Designing a minibinder against UDP-2,3-diacylglucosamine hydrolase

This site on UDP-2,3-diacylglucosamine hydrolase poses a mixed chemical problem. Strand backbone, oily side chains and charges of both signs lie close together, and a binder must cover them while compensating for the water that polar groups lose. Here a 73-residue minibinder is edited, with each variant built on the running best. Structures and changes in binding alike are computed rather than measured.

Target sequence: MKVRAIFVSDVHLGTRGCQAERLLDFLREHEAEYLYLLGDIIDFWAMKRGVHWTPAQNTLVQKILRRARRGERVMLVPGNHDEALRDYDGVSFGDILVRREHIHVTAEGRRFLLLHGDQFDQVTRYHRWLAVVGDVG

Starting binder: MLTAEQAARLARELEERIGPDLIIFAENEETGKFAAYVWYRGKHYVYRHPEGFFRRLPDGRLIPLPPSEYPLR

Backbone model:
């Protein structure tokens, strides 16, 4: 199935709780123009205490990189657990663009401000991984 | 299918109330409306506006849920 955009957050690669197989199955069933990875994708915090990295997690990373190479617009917006990546705003890794924030324009012309909620106290309480700004004139 | 604002509200409610294992939103190419895919406590749910939540079975069938069974409580 082809969709315009996929929005996913809180994958926590490197942990036992990571749902890599479920996300991989979803990505195999859905192609997109945009793929947004909205924070806490790689859990650097948890990995300091021990790394849990599975073949499914490898396959998921490879799938995302392949989608980016094939022309999907893949963007990573770092959160708490991958905050070190915020230093690389505007940099691409394997055609995956890292941004501290991004505005997505929906097919209806609405503007989404994409960020991980930990960057704002008020947004963190209400929009942990997705925020809507509305029409940002 | 959800509007952008409805999707943001649903995301907030899910995170605050249940802490799901995984949430994915997908924007429909033709309409620009959103679908939500939610994994919670080993179960897979799909939200479709205005119908509400469906339980997705392992074979791919979608079973409509009454509001009392929504993964919001």
């Amino acid at each position: 199935m082809k969709v315009r955009a996929i929005f996913v957050s809180d994958v926590h690669l490197g942990t036992r709780g990571c749902q890599a197989e479920r996300l991989l199955d979803f990505l195999r069933e859905h192609e997109a123009e945009y793929l947004y990875l909205l924070g806490d994708i790689i859990d650097f915090w948890a990995m300091k205490r021990g790394v849990h990295w599975t073949p499914a997690q490898n396959t998921l990373v490879q799938k995302i990189l392949r989608r980016a190479r094939r022309g999907e617009r893949v963007m990573l917006v770092p959160g708490n657990h991958d905050e070190a990546l915020r230093d690389y705003d505007g940099v691409s890794f394997g055609d995956i663009l890292v941004r501290r924030e991004h505005i997505h324009v929906t097919a209806e012309g609405r503007r989404f401000l994409l960020l991980h909620g930990d960057q704002f106290d008020q947004v963190t309480r209400y929009h942990r991984w997705l925020a809507v700004v509305g029409d940002v004139g | 299918m959800l509007t952008a604002e409805q999707a943001a509200r649903l995301a907030r409610e899910l995170e605050e109330r249940i802490g799901p294992d995984l949430i994915i939103f997908a924007e429909n190419e033709e309409t620009g409306k959103f679908a939500a895919y939610v994994w919670y406590r080993g179960k897979h749910y799909v939200y479709r506006h205005p119908e509400g939540f469906f339980r997705r079975l392992p074979d791919g069938r979608l079973i409509p849920l009454p509001p009392s069974e929504y993964p919001l409580r």

1. Problem: Is the variant with binder edits E27→W, E29→P and F34→Y predicted to improve on the starting design? Solution: No, it is a large step backward. In the starting binder, E27 on the first strand pairs its backbone with target R4 and A5, forms a salt bridge with R4, and hydrogen-bonds to H104 and the backbone of A107. Loop residue E29 rests on target V3, and second-strand F34 on target F7, T106 and F112. The variant cannot be placed reliably. Losing E27's polar network is a plausible cause, but the three edits cannot be separated.

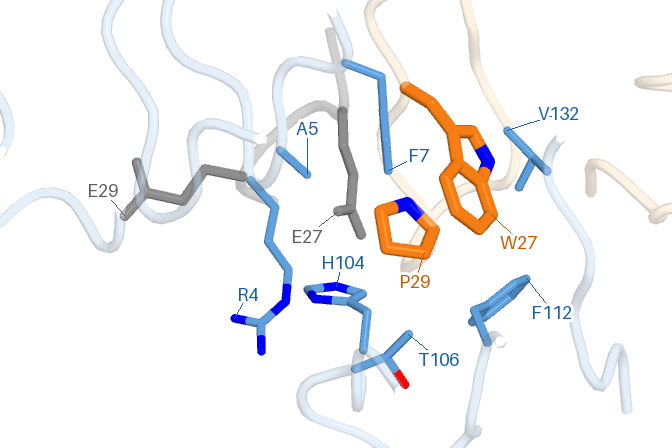
E27→W and E29→P near target R4, F7 and H104, with old side chains gray, new ones orange and target residues blue. Each close-up shows one of several predicted models, with close polar atoms joined by dashes; the text counts only contacts that most of the models share.

2. Problem: Do D21→F and F25→N improve predicted binding, or are they a liability? Solution: They are a liability. Both lie on the first strand. F21 gives up the salt bridge to target R22 and only grazes Q19. N25 keeps its backbone bond and packing with target F7, but trades contact with W129 for a hydrogen bond to the L130 backbone. The binder shifts, and its K33 loses a salt bridge to target E108. The new contacts apparently fail to repay the losses.

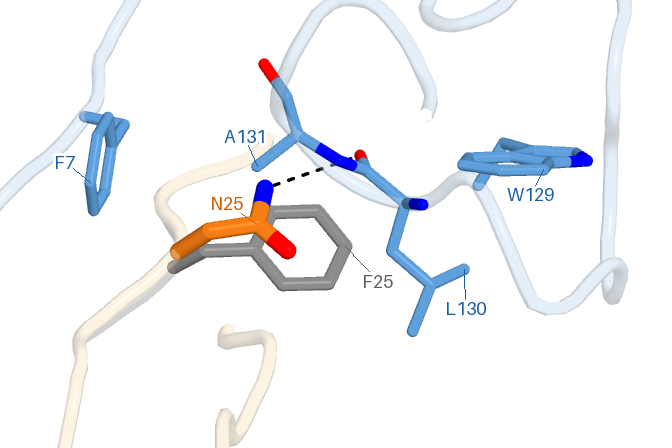
F25→N beside target F7, W129 and L130.

3. Problem: Is the G19→H, D21→E variant expected to be a better binder than the running best? Solution: Yes, it is predicted to be better, and both edits carry forward. Loop position 19 makes no lasting target contact before or after. E21, like the aspartate it replaces, lies against target Q19 and pairs with R22. Its extra methylene might let the charges meet more comfortably, but the contacts do not explain the gain or show which edit supplies it.

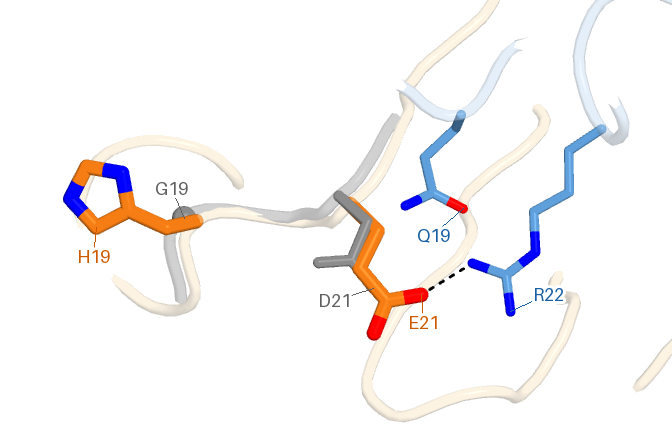
D21→E and G19→H, with target Q19 and R22.

4. Problem: Does A8→L favor or disfavor modelled binding? Solution: It does neither, so A8 stays. On the binder's helix, leucine turns a glancing contact with target L130 into real packing, and binder W39 gains contact with target F26. More hydrophobic contact does not automatically make a better design.

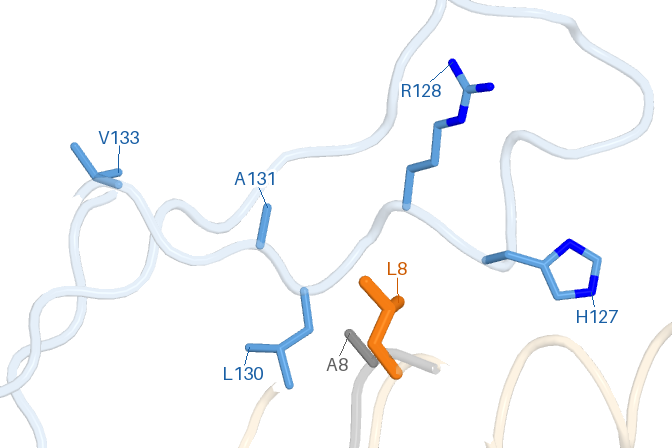
A8→L near target H127, R128 and L130.

5. Problem: Is the I24→L, K33→R variant predicted to bind worse? Solution: No, about equally, and neither edit is kept. First-strand I24 sits against target V8, L23 and F26, and leucine retains V8 and F26. On the second strand, arginine preserves lysine's salt bridge to target E108, though not its packing there. Both edits conserve the side chain's chemistry, which probably explains the tolerance.

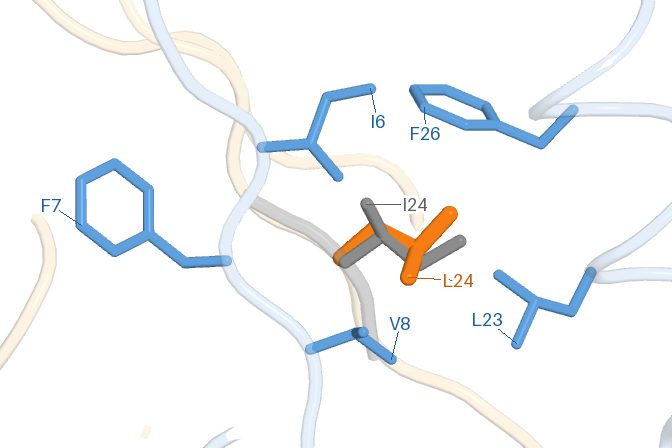
I24→L beside target V8, L23 and F26.

6. Problem: Is A35→I predicted to be an improvement on the running best? Solution: Yes, and it carries forward. Neither alanine nor isoleucine at this second-strand position touches the target consistently, so contacts offer no explanation. Beta-branched residues such as isoleucine suit strands, and this one may steady the sheet that presents the binding residues.

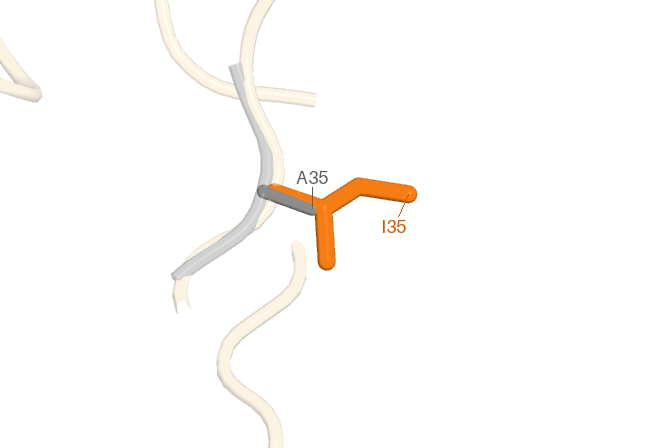
A35→I, with no target residue near enough to be drawn.

7. Problem: Are M1→G, E15→R and F53→W together a help or a liability? Solution: They improve predicted binding, and all three join the running best. On the helix, E15 holds a negative charge near target D10. Arginine turns that mismatch into a salt bridge, although it brings its own charge near target R128. Position 1 at the chain's start and position 53 on the fourth strand have no persistent target contact in either form. The charge reversal is the most visible explanation, but it is not tested alone.

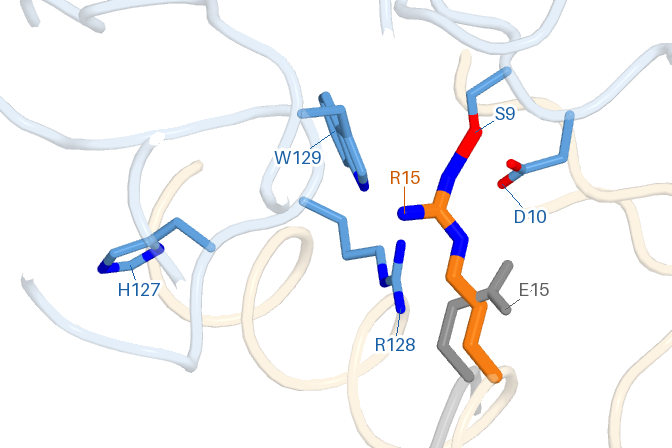
E15→R near target D10, R128 and W129.

8. Problem: Does E27→I make a better binder than the running best? Solution: No, it is predicted to make a far poorer one. Isoleucine keeps the backbone pairing with target R4 and A5 and packs against F7, but the R4 salt bridge and the hydrogen bonds to H104 and A107 disappear. Binder K33 also loses its bridge to target E108. This single edit suggests that strand pairing and packing cannot replace the carboxylate's polar network.

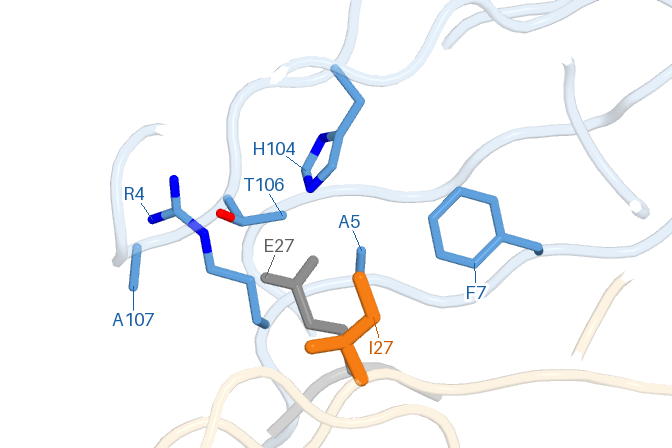
E27→I among target R4, H104, T106 and A107.

9. Problem: Does A8→E favor or disfavor predicted binding? Solution: Neither, and the running best stands. Alanine on the helix now rests against target L130, whereas glutamate leans on R128 without forming a salt bridge. With leucine also neutral here, position 8 appears permissive.

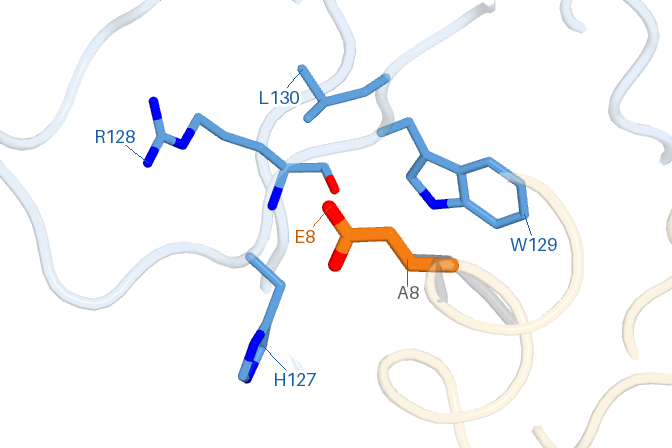
A8→E near target R128 and L130.

10. Problem: Is the variant with I24→M, G32→I and Y37→I expected to bind worse? Solution: Yes, much worse. M24 keeps target L23 and F26 but loses V8. On the second strand, G32 only brushes target T106, A107 and E108, while I32 meets M1 and V3 instead. Binder position 37 leaves target F26 for Q19 and R22. The binder shifts, breaking its E21 salt bridge to target R22. Added bulk at 32 could force that movement, though any of the edits may contribute.

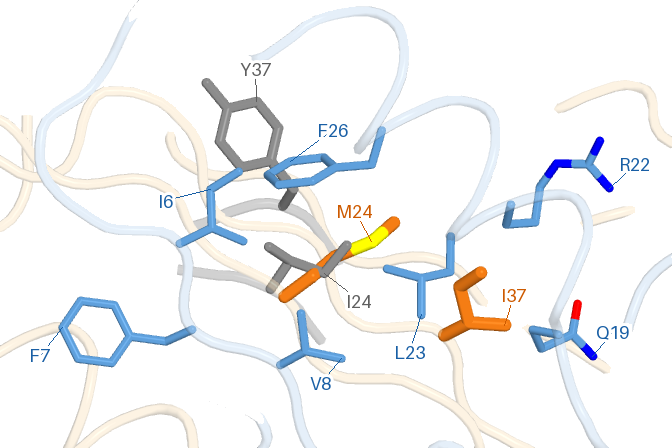
I24→M and Y37→I, with target V8, Q19, R22, L23 and F26.

11. Problem: Are E21→V, E29→Q and R56→E predicted to improve on the running best? Solution: No, they are a step backward. V21 still touches target Q19 but cannot pair with R22. On the fourth strand, reversing R56's charge removes its salt bridge to the target's E29. The binder's own Q29 keeps target K2 and R4 and adds V3. The lost charge pairs seem the likeliest cost.

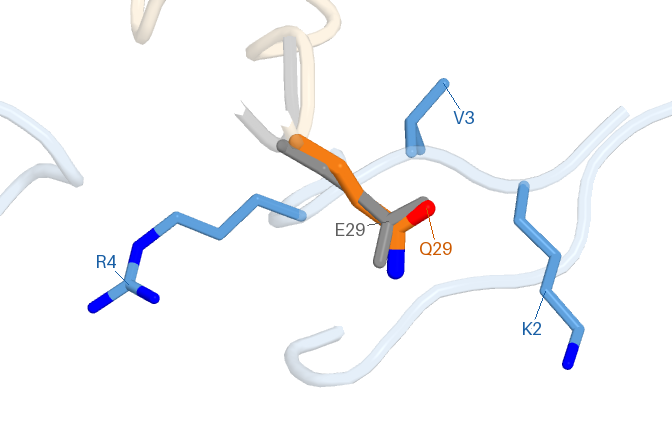
Binder E29→Q beside target K2, V3 and R4.

12. Problem: Does R12→M improve computed binding, or is it a liability? Solution: It is neutral and is not kept. Arginine on the helix skims target Y126 and H127, while methionine settles against Y126. Methionine generally suits aromatic neighbors, but this contact seems to add little.

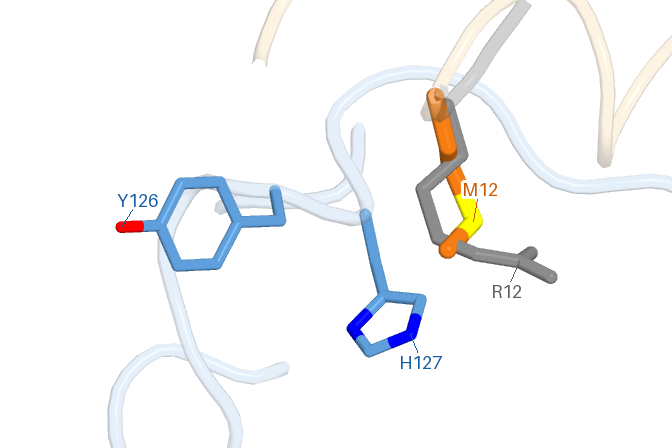
R12→M beside target Y126 and H127.

13. Problem: Is the L22→V, E27→W variant a better binder than the running best? Solution: No, it is predicted to be far poorer. First-strand L22 normally lies against target Q19, R22 and L23, and valine has less reach. Tryptophan replaces E27's carboxylate with a bulky ring system. No dependable bound arrangement emerges, just as in variant 1, which casts suspicion on the shared E27→W.

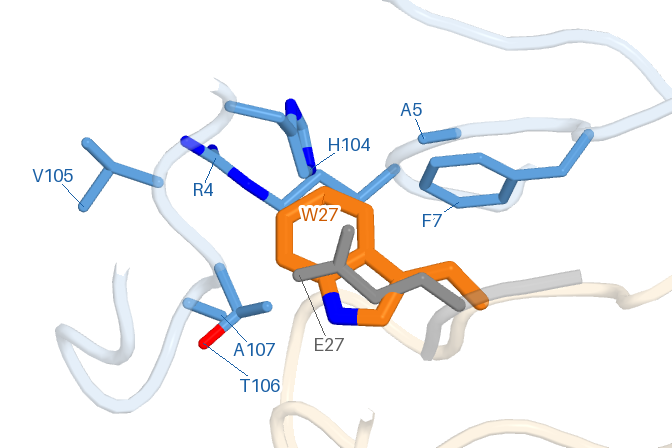
E27→W near target R4, H104 and T106, with the variant laid onto the earlier design's pose.

14. Problem: Do E5→K and E27→F favor or disfavor modelled binding? Solution: They strongly disfavor it. Helix position 5 stays at the fringe, near target V132. F27 keeps the backbone pairing and packs against target R4, A5, T106 and F112, but cannot make glutamate's side-chain bonds. The binder shifts, and its K33 loses the bridge to target E108. Again, hydrophobic packing seems a poor exchange for polar partners.

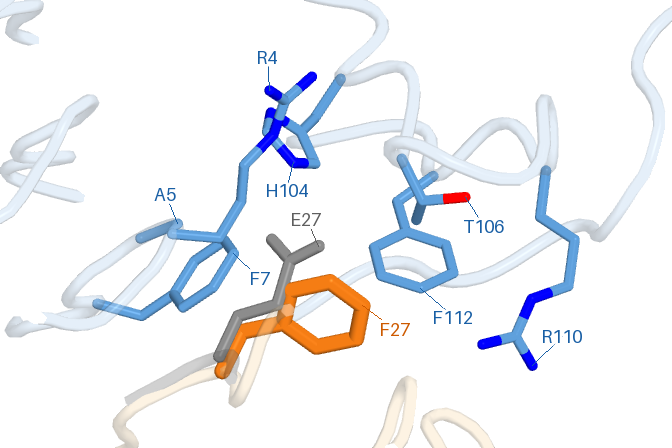
E27→F among target R4, H104, T106 and F112.

15. Problem: Is the I24→W variant predicted to bind worse? Solution: Yes, far worse. Tryptophan touches the same target residues as isoleucine, V8, L23 and F26, while binder L22 loses contact with target R22. That small change hardly explains so large a drop. Since leucine is tolerated, a reasonable inference is that this patch has room for a medium side chain but fits an indole poorly.

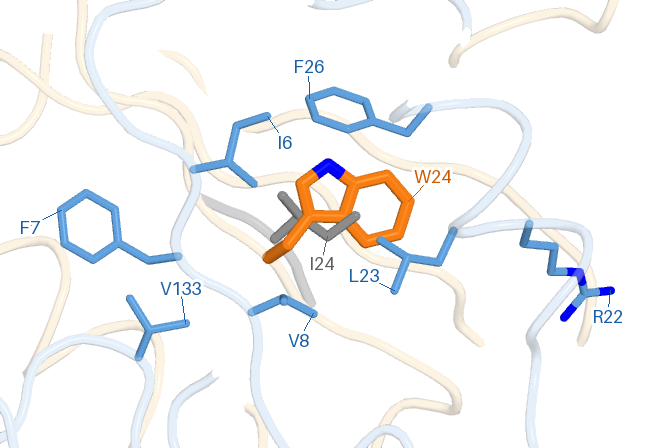
I24→W beside target V8, R22, L23 and F26.

16. Problem: Are E27→T, G32→L and W39→D predicted to be an improvement? Solution: No, they are a large step backward. The binder adopts a different placement, with T27 against target Q19 and no longer paired with R4 and A5. L32 finds no stable partner, and second-strand D39 loses tryptophan's packing on target R22 without gaining a salt bridge. Losing E27 may be enough to explain this, but the other edits could add to it.

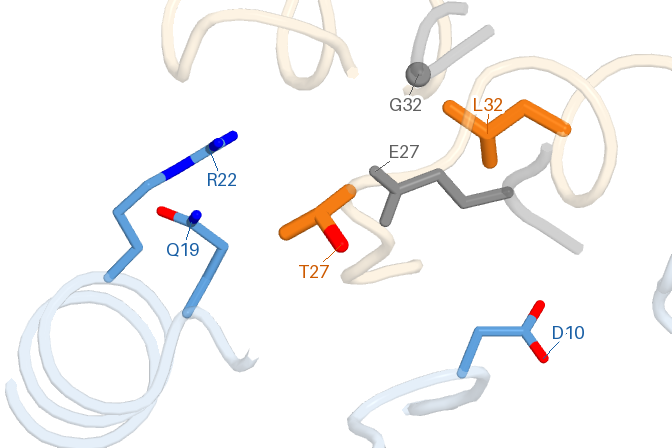
E27→T and G32→L with target D10, Q19 and R22, the old binder laid onto the new pose.

17. Problem: Do A4→V, R15→Q and F25→L help or hinder predicted binding? Solution: They are neutral, so the running best stays. On the helix, V4 still meets target F112, and Q15 replaces the salt bridge to target D10 with a hydrogen bond. L25 preserves the backbone bond to target F7 and the packing on F7 and W129, which binder I23 now helps to cover by touching W129. Each edit keeps its partners, and avoiding an acid at 15 may matter more than supplying a positive charge.

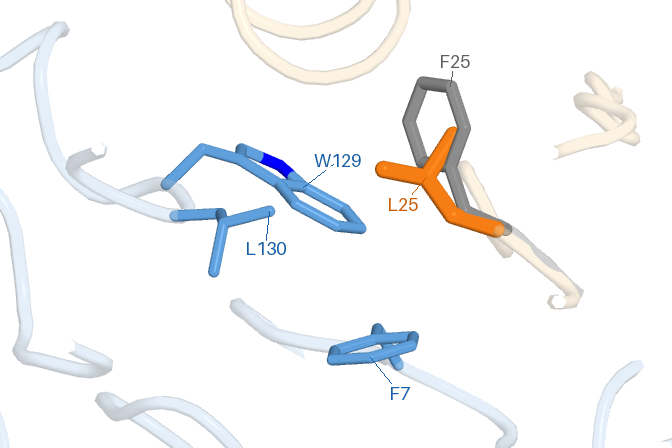
F25→L beside target F7, W129 and L130.

The best design overall is variant 7, which carries M1→G, E15→R, G19→H, D21→E, A35→I and F53→W. It is predicted to bind far better than the start, and its interface is modelled with confidence.

Final binder: GLTAEQAARLARELRERIHPELIIFAENEETGKFIAYVWYRGKHYVYRHPEGWFRRLPDGRLIPLPPSEYPLR

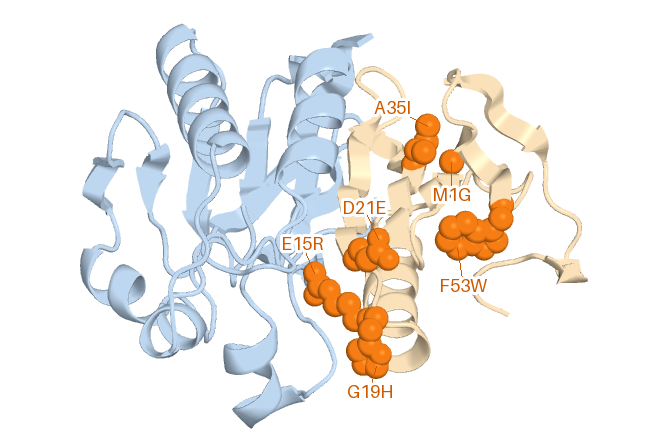
The final complex, with the target pale blue, the binder pale orange and side chains that differ from the start as orange spheres.

The predictions favor a binder whose first strand pairs with the target backbone through positions 25 and 27. Above all, they favor glutamate at 27, facing target R4, H104 and A107. Every variant that replaces it fares far worse, even when the backbone pairing survives. Position 24 suits isoleucine or leucine against the target's V8, L23 and F26 patch, and position 25 suits phenylalanine or leucine against target F7 and W129. Binder L22, F34, Y37 and W39 supply the surrounding packing, though none is tested alone.

Around this core, the predictions favor matched polar partners: an acid at 21 for target R22, lysine or arginine at 33 for target E108, arginine at 56 for target E29, and arginine or glutamine at 15 for target D10. Isoleucine at 35 helps without steady target contact, while extra packing from helix positions 8 and 12 brings no clear gain. The predictions argue against hydrophobic replacements at 27 and tryptophan at 24. Less certainly, because those edits come in groups, they also argue against bulk at 32 and against giving up the salt bridges at 21 and 56.